Q: What is the target, and where is its site?

A: It is a contact-dependent growth inhibition system immunity protein from Priestia, possibly just one domain of it. The binder, a 123-residue nanobody, sits against a mostly helical surface that includes a short loop. Both the structures and the effects described here are computed predictions, evaluated at the interface, and none is a measurement.

Q: The target sequence is MLEGKFERLRNFLLAYFNQDMESPEGALQEYIEENSEGAISTTLAQINTFLHEDLTEQVKEQFIEDNCDLYFPALELTPVEWLKQVQAELKSTLG

The starting nanobody is QVQLQESGGGLVQAGGSLRLSCAASGRGFSSYVMGWFRQAPGKEREFVTAINSDGDRTNYADSVKGRFTISRDNAKNTAYLQMNSLKPEDTAVYYCAGKLFSVRMSAENVLYWGQGTQVTVSS

Modelled complex:
């Protein structure tokens, strides 16, 4: 249910924020360069839906942790706080 | 978690200079885009400048270009704002700000705010 509803978000995280990324900034830039505005808009819509979903913070954070290889304590951010920054950056790219 | 503290504000005559500092506590400063906003009484907080994590990209509001310079020292976890040729309209509370990714900074995408330091420019 959660995996199927948010499959696009999962695939985005697995493809770009895995162990092979050079940096989170570079990974996000690569995504933006490789994908159409339509594809980015669709991913952004799913991020927005996910962040507003009626789920506990623990469930949202577990989903992000399971699909993302970032070490969030080094940024001093929770996974949800980090994803909100991703949301904001994609939004500004489409603007 | 990350906390930002500004210093260096004060009273200065028009045409003068001030240097603001923003000290960050916690880890991860070298991963953050740092910036400055300002807010005059009765006005909305407005963007002044930003510098990316490596220090090689900057963004300036048109009203401060050529007069203000942002810099950072990642070894000291500190960002700086050098303000030259100050004008009375620069009078405001100045806030340090942090976000991830790009220097496209707005009040809506800031992750961390400082507490603010007052700058007053007298004619």
């Amino acid at each position: 249910m959660l995996e199927g509803k948010f499959e696009r978000l999962r695939n985005f995280l697995l493809a770009y924020f895995n162990q092979d990324m050079e940096s989170p900034e570079g990974a996000l830039q690569e995504y933006i360069e490789e994908n159409s505005e339509g594809a980015i808009s669709t991913t952004l819509a799913q991020i927005n839906t996910f962040l507003h979903e009626d789920l506990t913070e623990q469930v949202k954070e577990q989903f992000i942790e399971d699909n993302c290889d970032l070490y969030f304590p080094a940024l001093e951010l929770t996974p949800v706080e980090w994803l909100k920054q991703v949301q904001a950056e994609l939004k500004s790219t489409l603007g | 978690q990350v906390q930002l503290q500004e210093s260096g504000g004060g009273l200065v005559q028009a045409g003068g200079s001030l240097r603001l500092s923003c000290a960050a506590s916690g880890r991860g400063f070298s991963s953050y885009v740092m910036g400055w906003f300002r807010q005059a009484p009765g006005k909305e907080r407005e963007f002044v400048t930003a510098i990316n994590s490596d220090g090689d990209r900057t963004n300036y509001a048109d009203s401060v270009k050529g007069r203000f310079t942002i810099s950072r020292d990642n070894a000291k976890n500190t960002a700086y704002l050098q303000m030259n040729s100050l004008k009375p309209e620069d009078t405001a509370v100045y806030y340090c700000a942090g976000k991830l990714f790009s220097v496209r900074m707005s009040a809506e995408n800031v992750l961390y705010w400082g507490q603010g330091t007052q700058v007053t420019v007298s004619s």

How are residues named?

A: Numbering is sequential along each chain, with no antibody scheme. Mutations are always in the binder, and the residues they contact belong to the target. Each step is compared with the parent, the best design up to then.

Q: The first step is S53Y, in CDR2, where the serine just grazes the target's Glu25. What happens?

A: It is computed to be unfavorable. The variant cannot be placed reliably on the target, perhaps because a tyrosine ring needs more room than this edge offers.

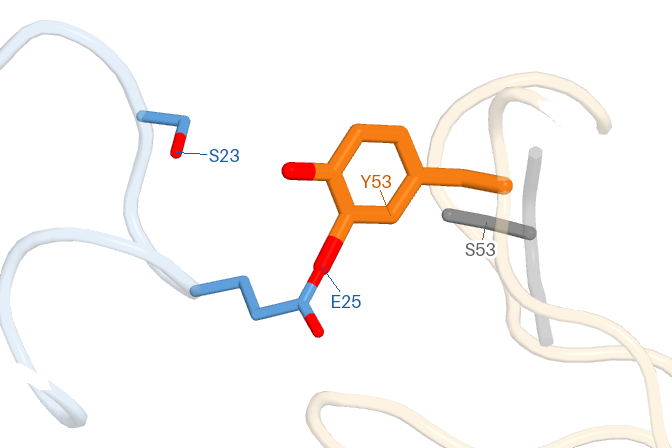
S53Y beside the target's Ser23 and Glu25, with the old side chain gray, the new one orange and target residues blue. Only one of the repeated predictions is pictured each time, with dashes for its possible hydrogen bonds; the description keeps to bonds found in a majority of the models.

Q: Next come R27I in CDR1, with F101N and Y112R in CDR3. Arg27 and Tyr112 both hydrogen-bond to Glu76, Tyr112 also meets Leu77, and Phe101 lies against Glu25, Leu28, Gln85, Val86 and Glu89.

A: The set is computed to be strongly unfavorable, and no dependable complex emerges. Replacing a broadly packed ring with a small polar amide is a plausible cause, but the three effects cannot be separated.

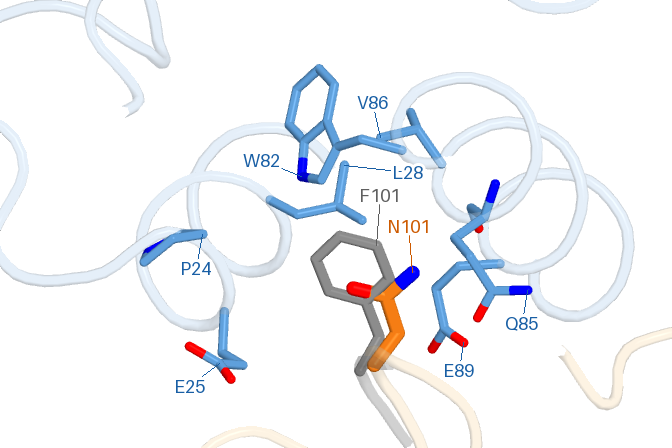
F101N, laid onto the parent's pose, among target residues including Leu28, Trp82 and Val86.

Q: What about L100Y? This CDR3 leucine rests against Leu77 and Gln85, and its backbone hydrogen-bonds to Gln85.

A: That mutation is computed to be unfavorable, leaving the binder's position uncertain. The space probably fits a branched aliphatic side chain better than a long, flat ring with a polar tip.

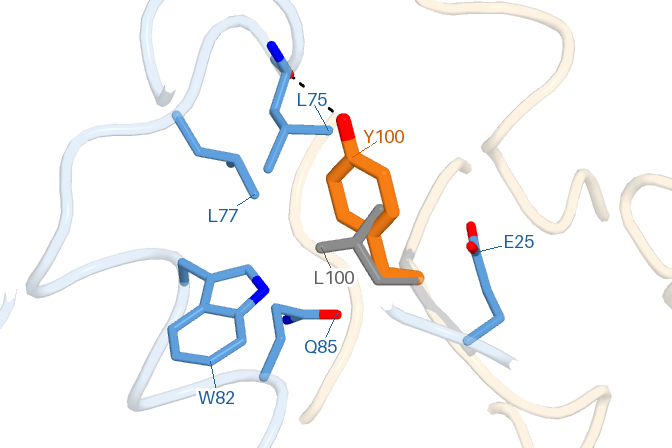
L100Y with the target's Leu75, Leu77, Trp82 and Gln85.

Q: Leu111, also in CDR3, touches the same Leu77 and Gln85. How does L111A fare?

A: It is computed to be favorable and becomes the parent. Ala111 only brushes Gln85, while the binder's Val2 gains a backbone hydrogen bond to Glu76. Removing bulk may let the nanobody settle closer to the target's loop.

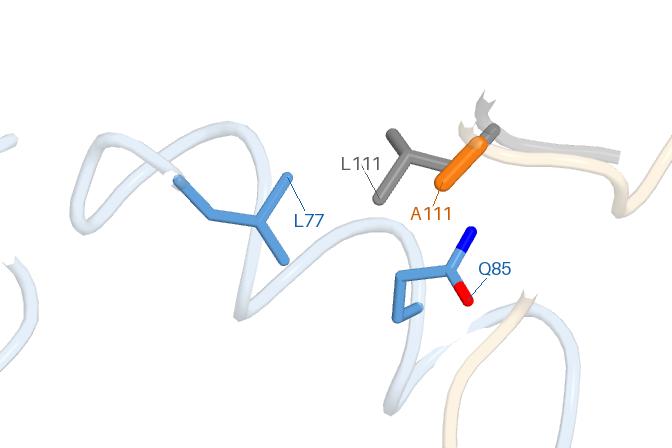
L111A next to the target's Leu77 and Gln85.

Q: And K99G, at a CDR3 lysine that forms a salt bridge with Glu89?

A: The computed effect is strongly unfavorable, with no trustworthy placement. Glycine removes the positive charge and adds backbone flexibility, and either could unsettle CDR3 against the helix.

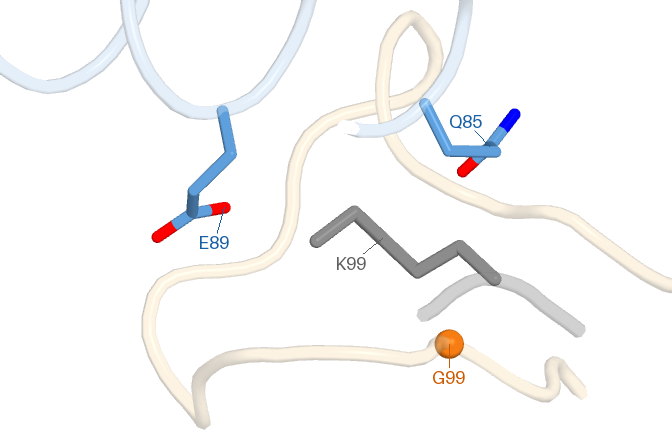
K99G with the target's Gln85 and Glu89.

Q: Now G28S in CDR1 comes with S106R and N109D in CDR3. Gly28 skims Ala74, Ser106 has no consistent contact, and the Asn109 backbone hydrogen-bonds to Gln85.

A: Together they are computed to be favorable, and all three carry forward. Ser28 nestles against Leu75 and Glu76, bonding to Glu76 through both backbone and side chain. Arg106 lightly meets Ala88 and Lys91, while Asp109 keeps the Gln85 bond and adds contact with Ala88. The binder's Tyr32 now reaches Leu77, though Gln1 and Val2 lose their backbone bonds to Glu76 and Arg27 loses its packing there. The serine's bonds are an appealing explanation, but its share is not isolated.

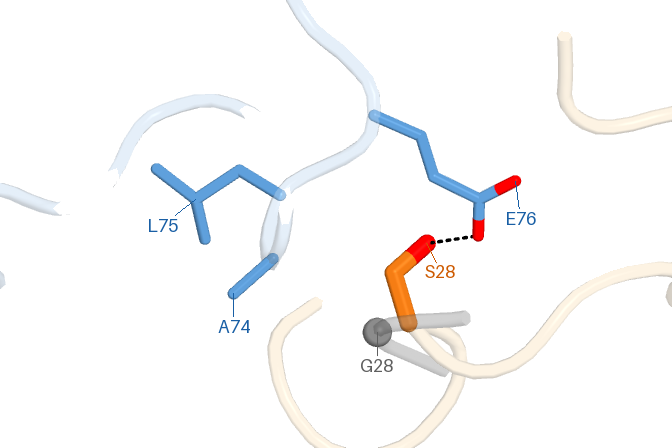
G28S beside the target's Ala74, Leu75 and Glu76.

Q: Ala111 has only faint contact with Leu77 and Gln85 in this parent. What does A111P do?

A: It is computed to be unfavorable, although the proline sits more fully against Gln85. Its ring may constrain the CDR3 backbone awkwardly. As with leucine here, more contact does not make a better design.

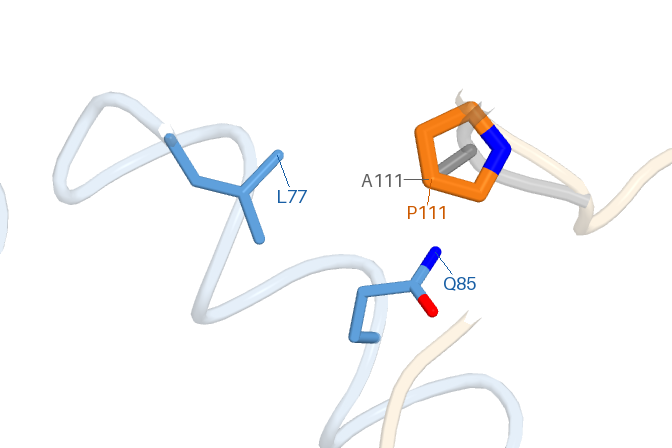
A111P near the target's Leu77 and Gln85.

Q: In CDR1, Tyr32 hydrogen-bonds to the Leu75 backbone and leans on Leu77. What follows from Y32L?

A: A strongly unfavorable effect is computed. Leu32 makes no lasting contact with the target. It is shorter and has no hydroxyl, so it probably cannot span the gap to the loop or replace the hydrogen bond.

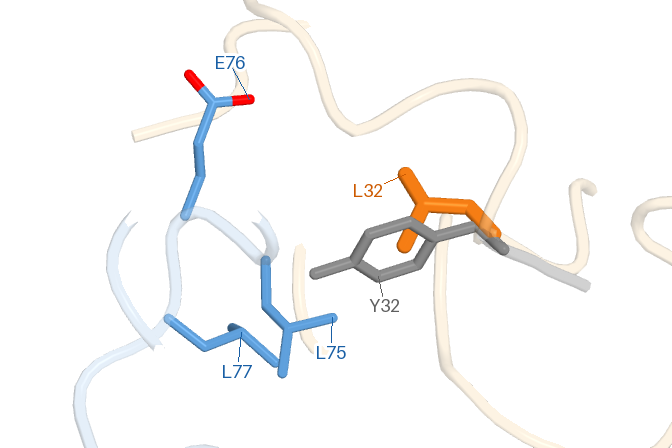
Y32L facing the target's Leu75, Glu76 and Leu77.

Q: Suppose S28T is combined with K99G and A111P. Ser28 bonds to Glu76, Lys99 pairs with Glu89, and Ala111 grazes Leu77 and Gln85.

A: This is computed to be strongly unfavorable, and the arrangement of the complex is unresolved. K99G and A111P were each unfavorable alone, so little can be inferred about threonine.

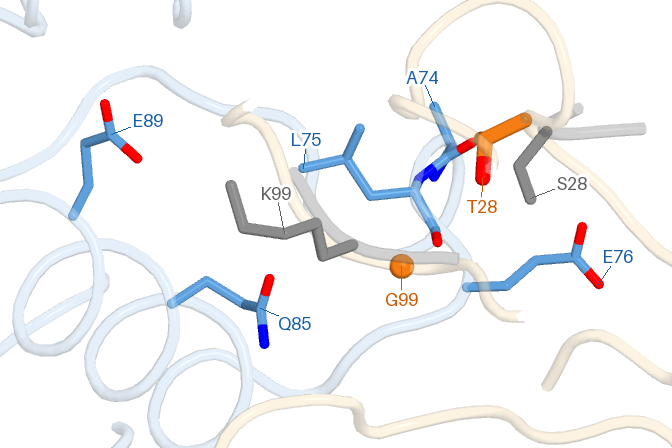
S28T and K99G, laid onto the parent's pose, with the target's Leu75, Glu76 and Glu89.

Q: How about S28K alone? The serine lies against Leu75 and makes two kinds of hydrogen bond to the acidic Glu76.

A: Lysine is computed to be strongly unfavorable and yields no reliable pose. Despite the complementary charge, its long side chain probably cannot reproduce serine's short-range bonding.

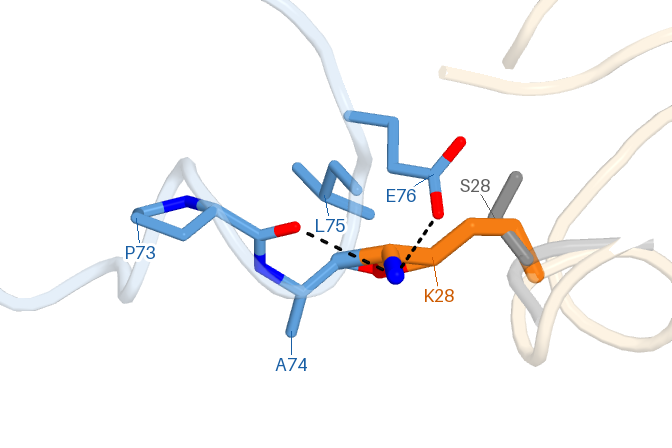
S28K by the target's Pro73, Ala74, Leu75 and Glu76.

Q: Another step combines S28G, K99Y and Y112H. Ser28 and Tyr112 both bond to Glu76, and Lys99 holds the salt bridge to Glu89.

A: The combination is computed to be strongly unfavorable, with the binder's placement in doubt. It removes the serine hydroxyl and the lysine charge while altering the ring beside Leu77, so no single cause stands out.

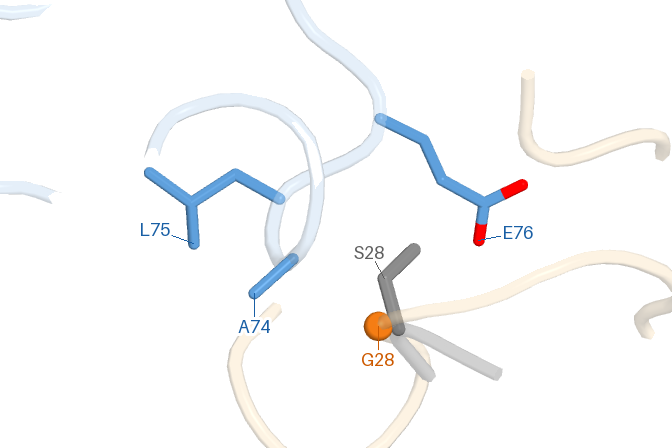
S28G, laid onto the parent's pose, with the target's Ala74, Leu75 and Glu76.

Q: What does S28P do to the serine's contacts with Leu75 and Glu76?

A: It is computed to be strongly unfavorable. Pro28 rests on Ala74 and Leu75, but both bonds to Glu76 are gone. Proline has neither a hydroxyl nor a backbone NH, and nonpolar contact seems a poor substitute.

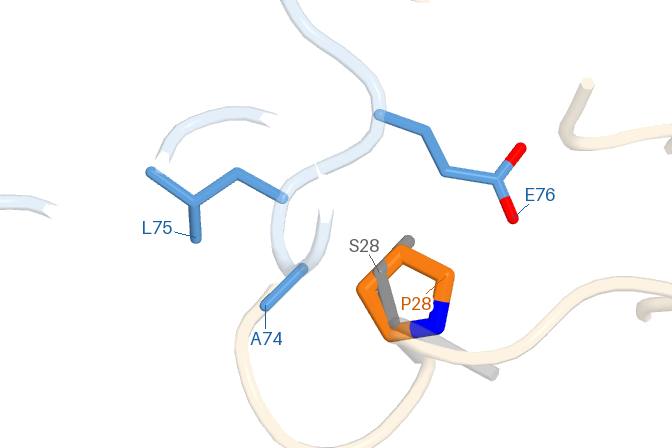
S28P against the target's Ala74, Leu75 and Glu76.

Q: Ser31, in CDR1, only skims Leu75. What is the effect of S31M?

A: It is computed to be about neutral, so the parent stays. Met31 does pack against Ala74 and Leu75, but the contacts do not explain why this brings no gain.

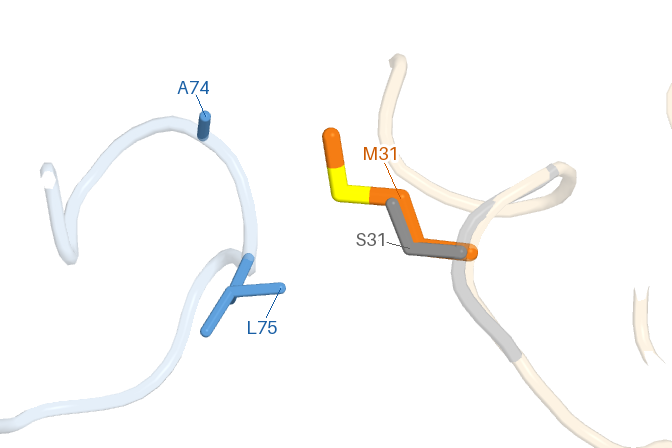
S31M near the target's Ala74 and Leu75.

Q: L100Y returns on the current parent, where Leu100 still meets Leu77 and Gln85. What now?

A: Here it is computed to be strongly unfavorable, again without a convincing pose. Failing in two backgrounds supports the inference that tyrosine fits this space poorly.

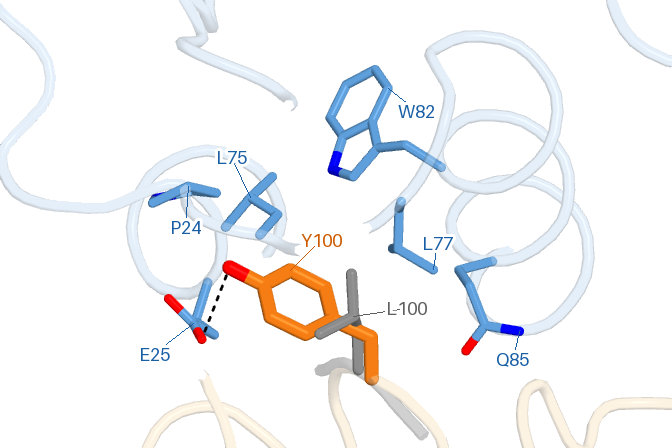
L100Y among the target's Pro24, Leu75, Leu77, Trp82 and Gln85.

Q: Take L100F, F101H and V110H, all in CDR3. Leu100 touches Leu77 and Gln85, and Val110 brushes Gln85. Phe101 spans Pro24, Glu25, Leu28, Trp82, Gln85, Val86 and Glu89.

A: The trio is computed to be strongly unfavorable, and no clear binding mode appears. A ring at 100 may crowd the site, and histidine at 101 may be too polar for its largely hydrophobic surroundings. Neither effect is isolated.

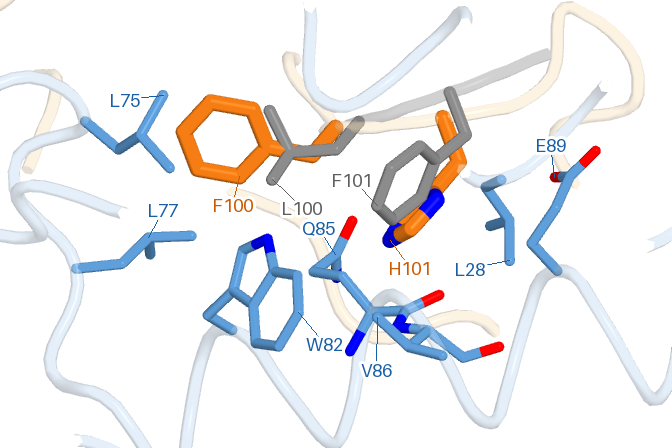
F101H and L100F, laid onto the parent's pose, with the target's Leu28, Leu77, Trp82 and Val86.

Q: Tyr112 hydrogen-bonds to the Glu76 backbone and lies on Leu77. How does Y112F turn out?

A: It is computed to be favorable and gives the new parent. Phe112 keeps the Leu77 contact and gives up the hydrogen bond. The ring appears to be the useful part, and the hydroxyl's bond may not have repaid the cost of shedding water.

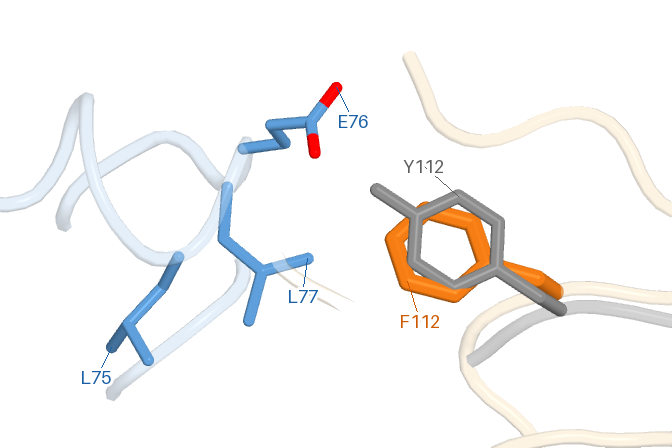
Y112F with the target's Leu75, Glu76 and Leu77.

Q: And D109E? The aspartate touches Ala88, with a backbone bond to Gln85.

A: The longer acid is computed to be unfavorable. Glu109 keeps both interactions, so the contacts leave the difference unexplained.

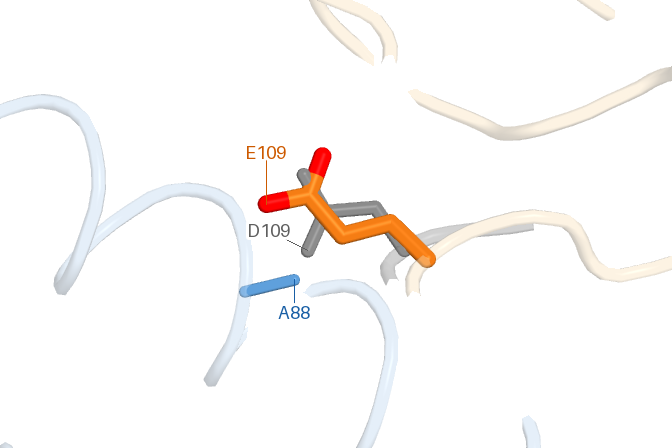
D109E next to the target's Ala88.

Q: Consider S28N, S31L and F112Y. Ser28 bonds to Glu76, Ser31 grazes Glu25 and Leu75, and Phe112 rests on Leu77.

A: These are computed to be strongly unfavorable, with no secure placement. The step undoes a favorable mutation at 112 and replaces the sensitive Ser28. Both may contribute, and the role of Leu31 is unknown.

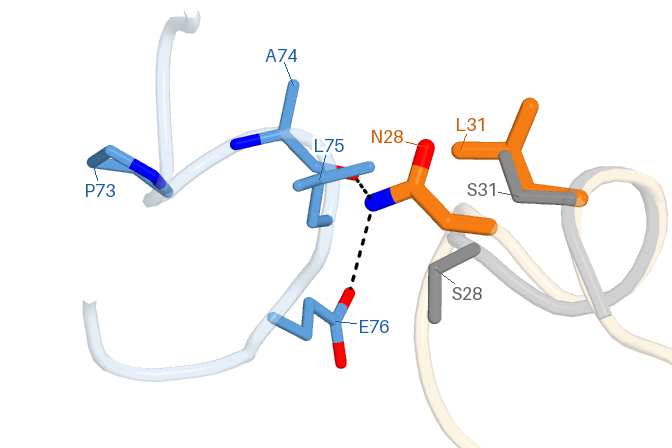
S28N and S31L by the target's Ala74, Leu75 and Glu76.

Q: What of G26S in CDR1, with F101L and R104I in CDR3? Gly26 skims Glu76, Phe101 covers the patch around Leu28 and Val86, and Arg104 has a salt bridge to Glu89 and a hydrogen bond to Ser92.

A: The computed result is strongly unfavorable, and the pose is unreliable. Isoleucine cannot make arginine's polar interactions, and leucine offers less surface than phenylalanine, though the blame cannot be divided.

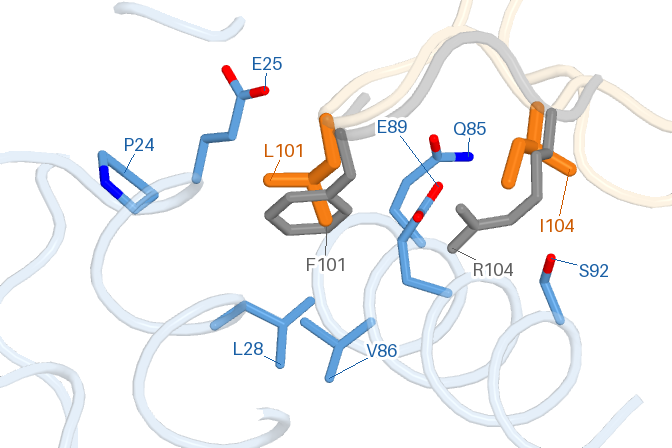
F101L and R104I with the target's Leu28, Val86, Glu89 and Ser92.

Q: Which design comes out best overall?

A: The one carrying G28S, S106R, N109D, L111A and Y112F. It is computed to be far more favorable than the start, and its interface is predicted with confidence.

Its sequence is QVQLQESGGGLVQAGGSLRLSCAASGRSFSSYVMGWFRQAPGKEREFVTAINSDGDRTNYADSVKGRFTISRDNAKNTAYLQMNSLKPEDTAVYYCAGKLFSVRMRAEDVAFWGQGTQVTVSS

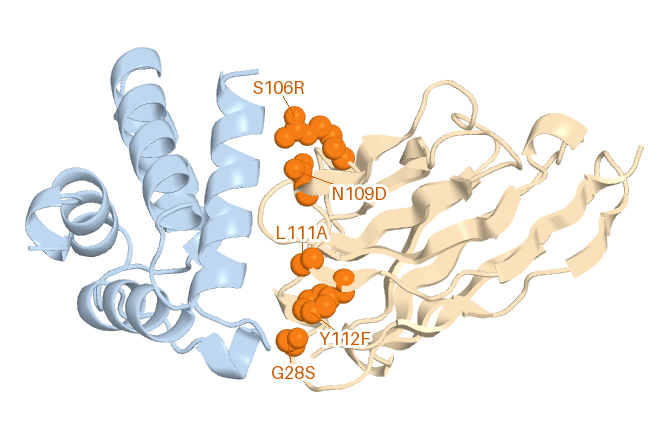
The final complex, with the target pale blue, the binder pale orange and side chains that differ from the start as orange spheres.

Q: What does this target want from a binder?

A: Along the target's Leu75, Glu76 and Leu77, the predictions favor precisely placed hydrogen bonds and aromatic packing. That means a small serine at binder position 28, tyrosine at 32 to reach the Leu75 backbone, and phenylalanine at 112 against Leu77.

On the helical surface, they favor leucine at 100 against Leu77 and Gln85, and a positive lysine at 99 for Glu89, which the binder's Ser102 and Arg104 also engage. Phe101 makes the broadest contact, and both it and Arg104 look worth keeping, though they were changed only alongside other residues. Aspartate is preferred to glutamate at 109, and alanine to leucine or proline at 111.

The predictions argue against tyrosine at 53 or 100, lysine or proline at 28, leucine at 32 and glycine at 99. Added packing alone, as at 31 or 111, brings no predicted benefit.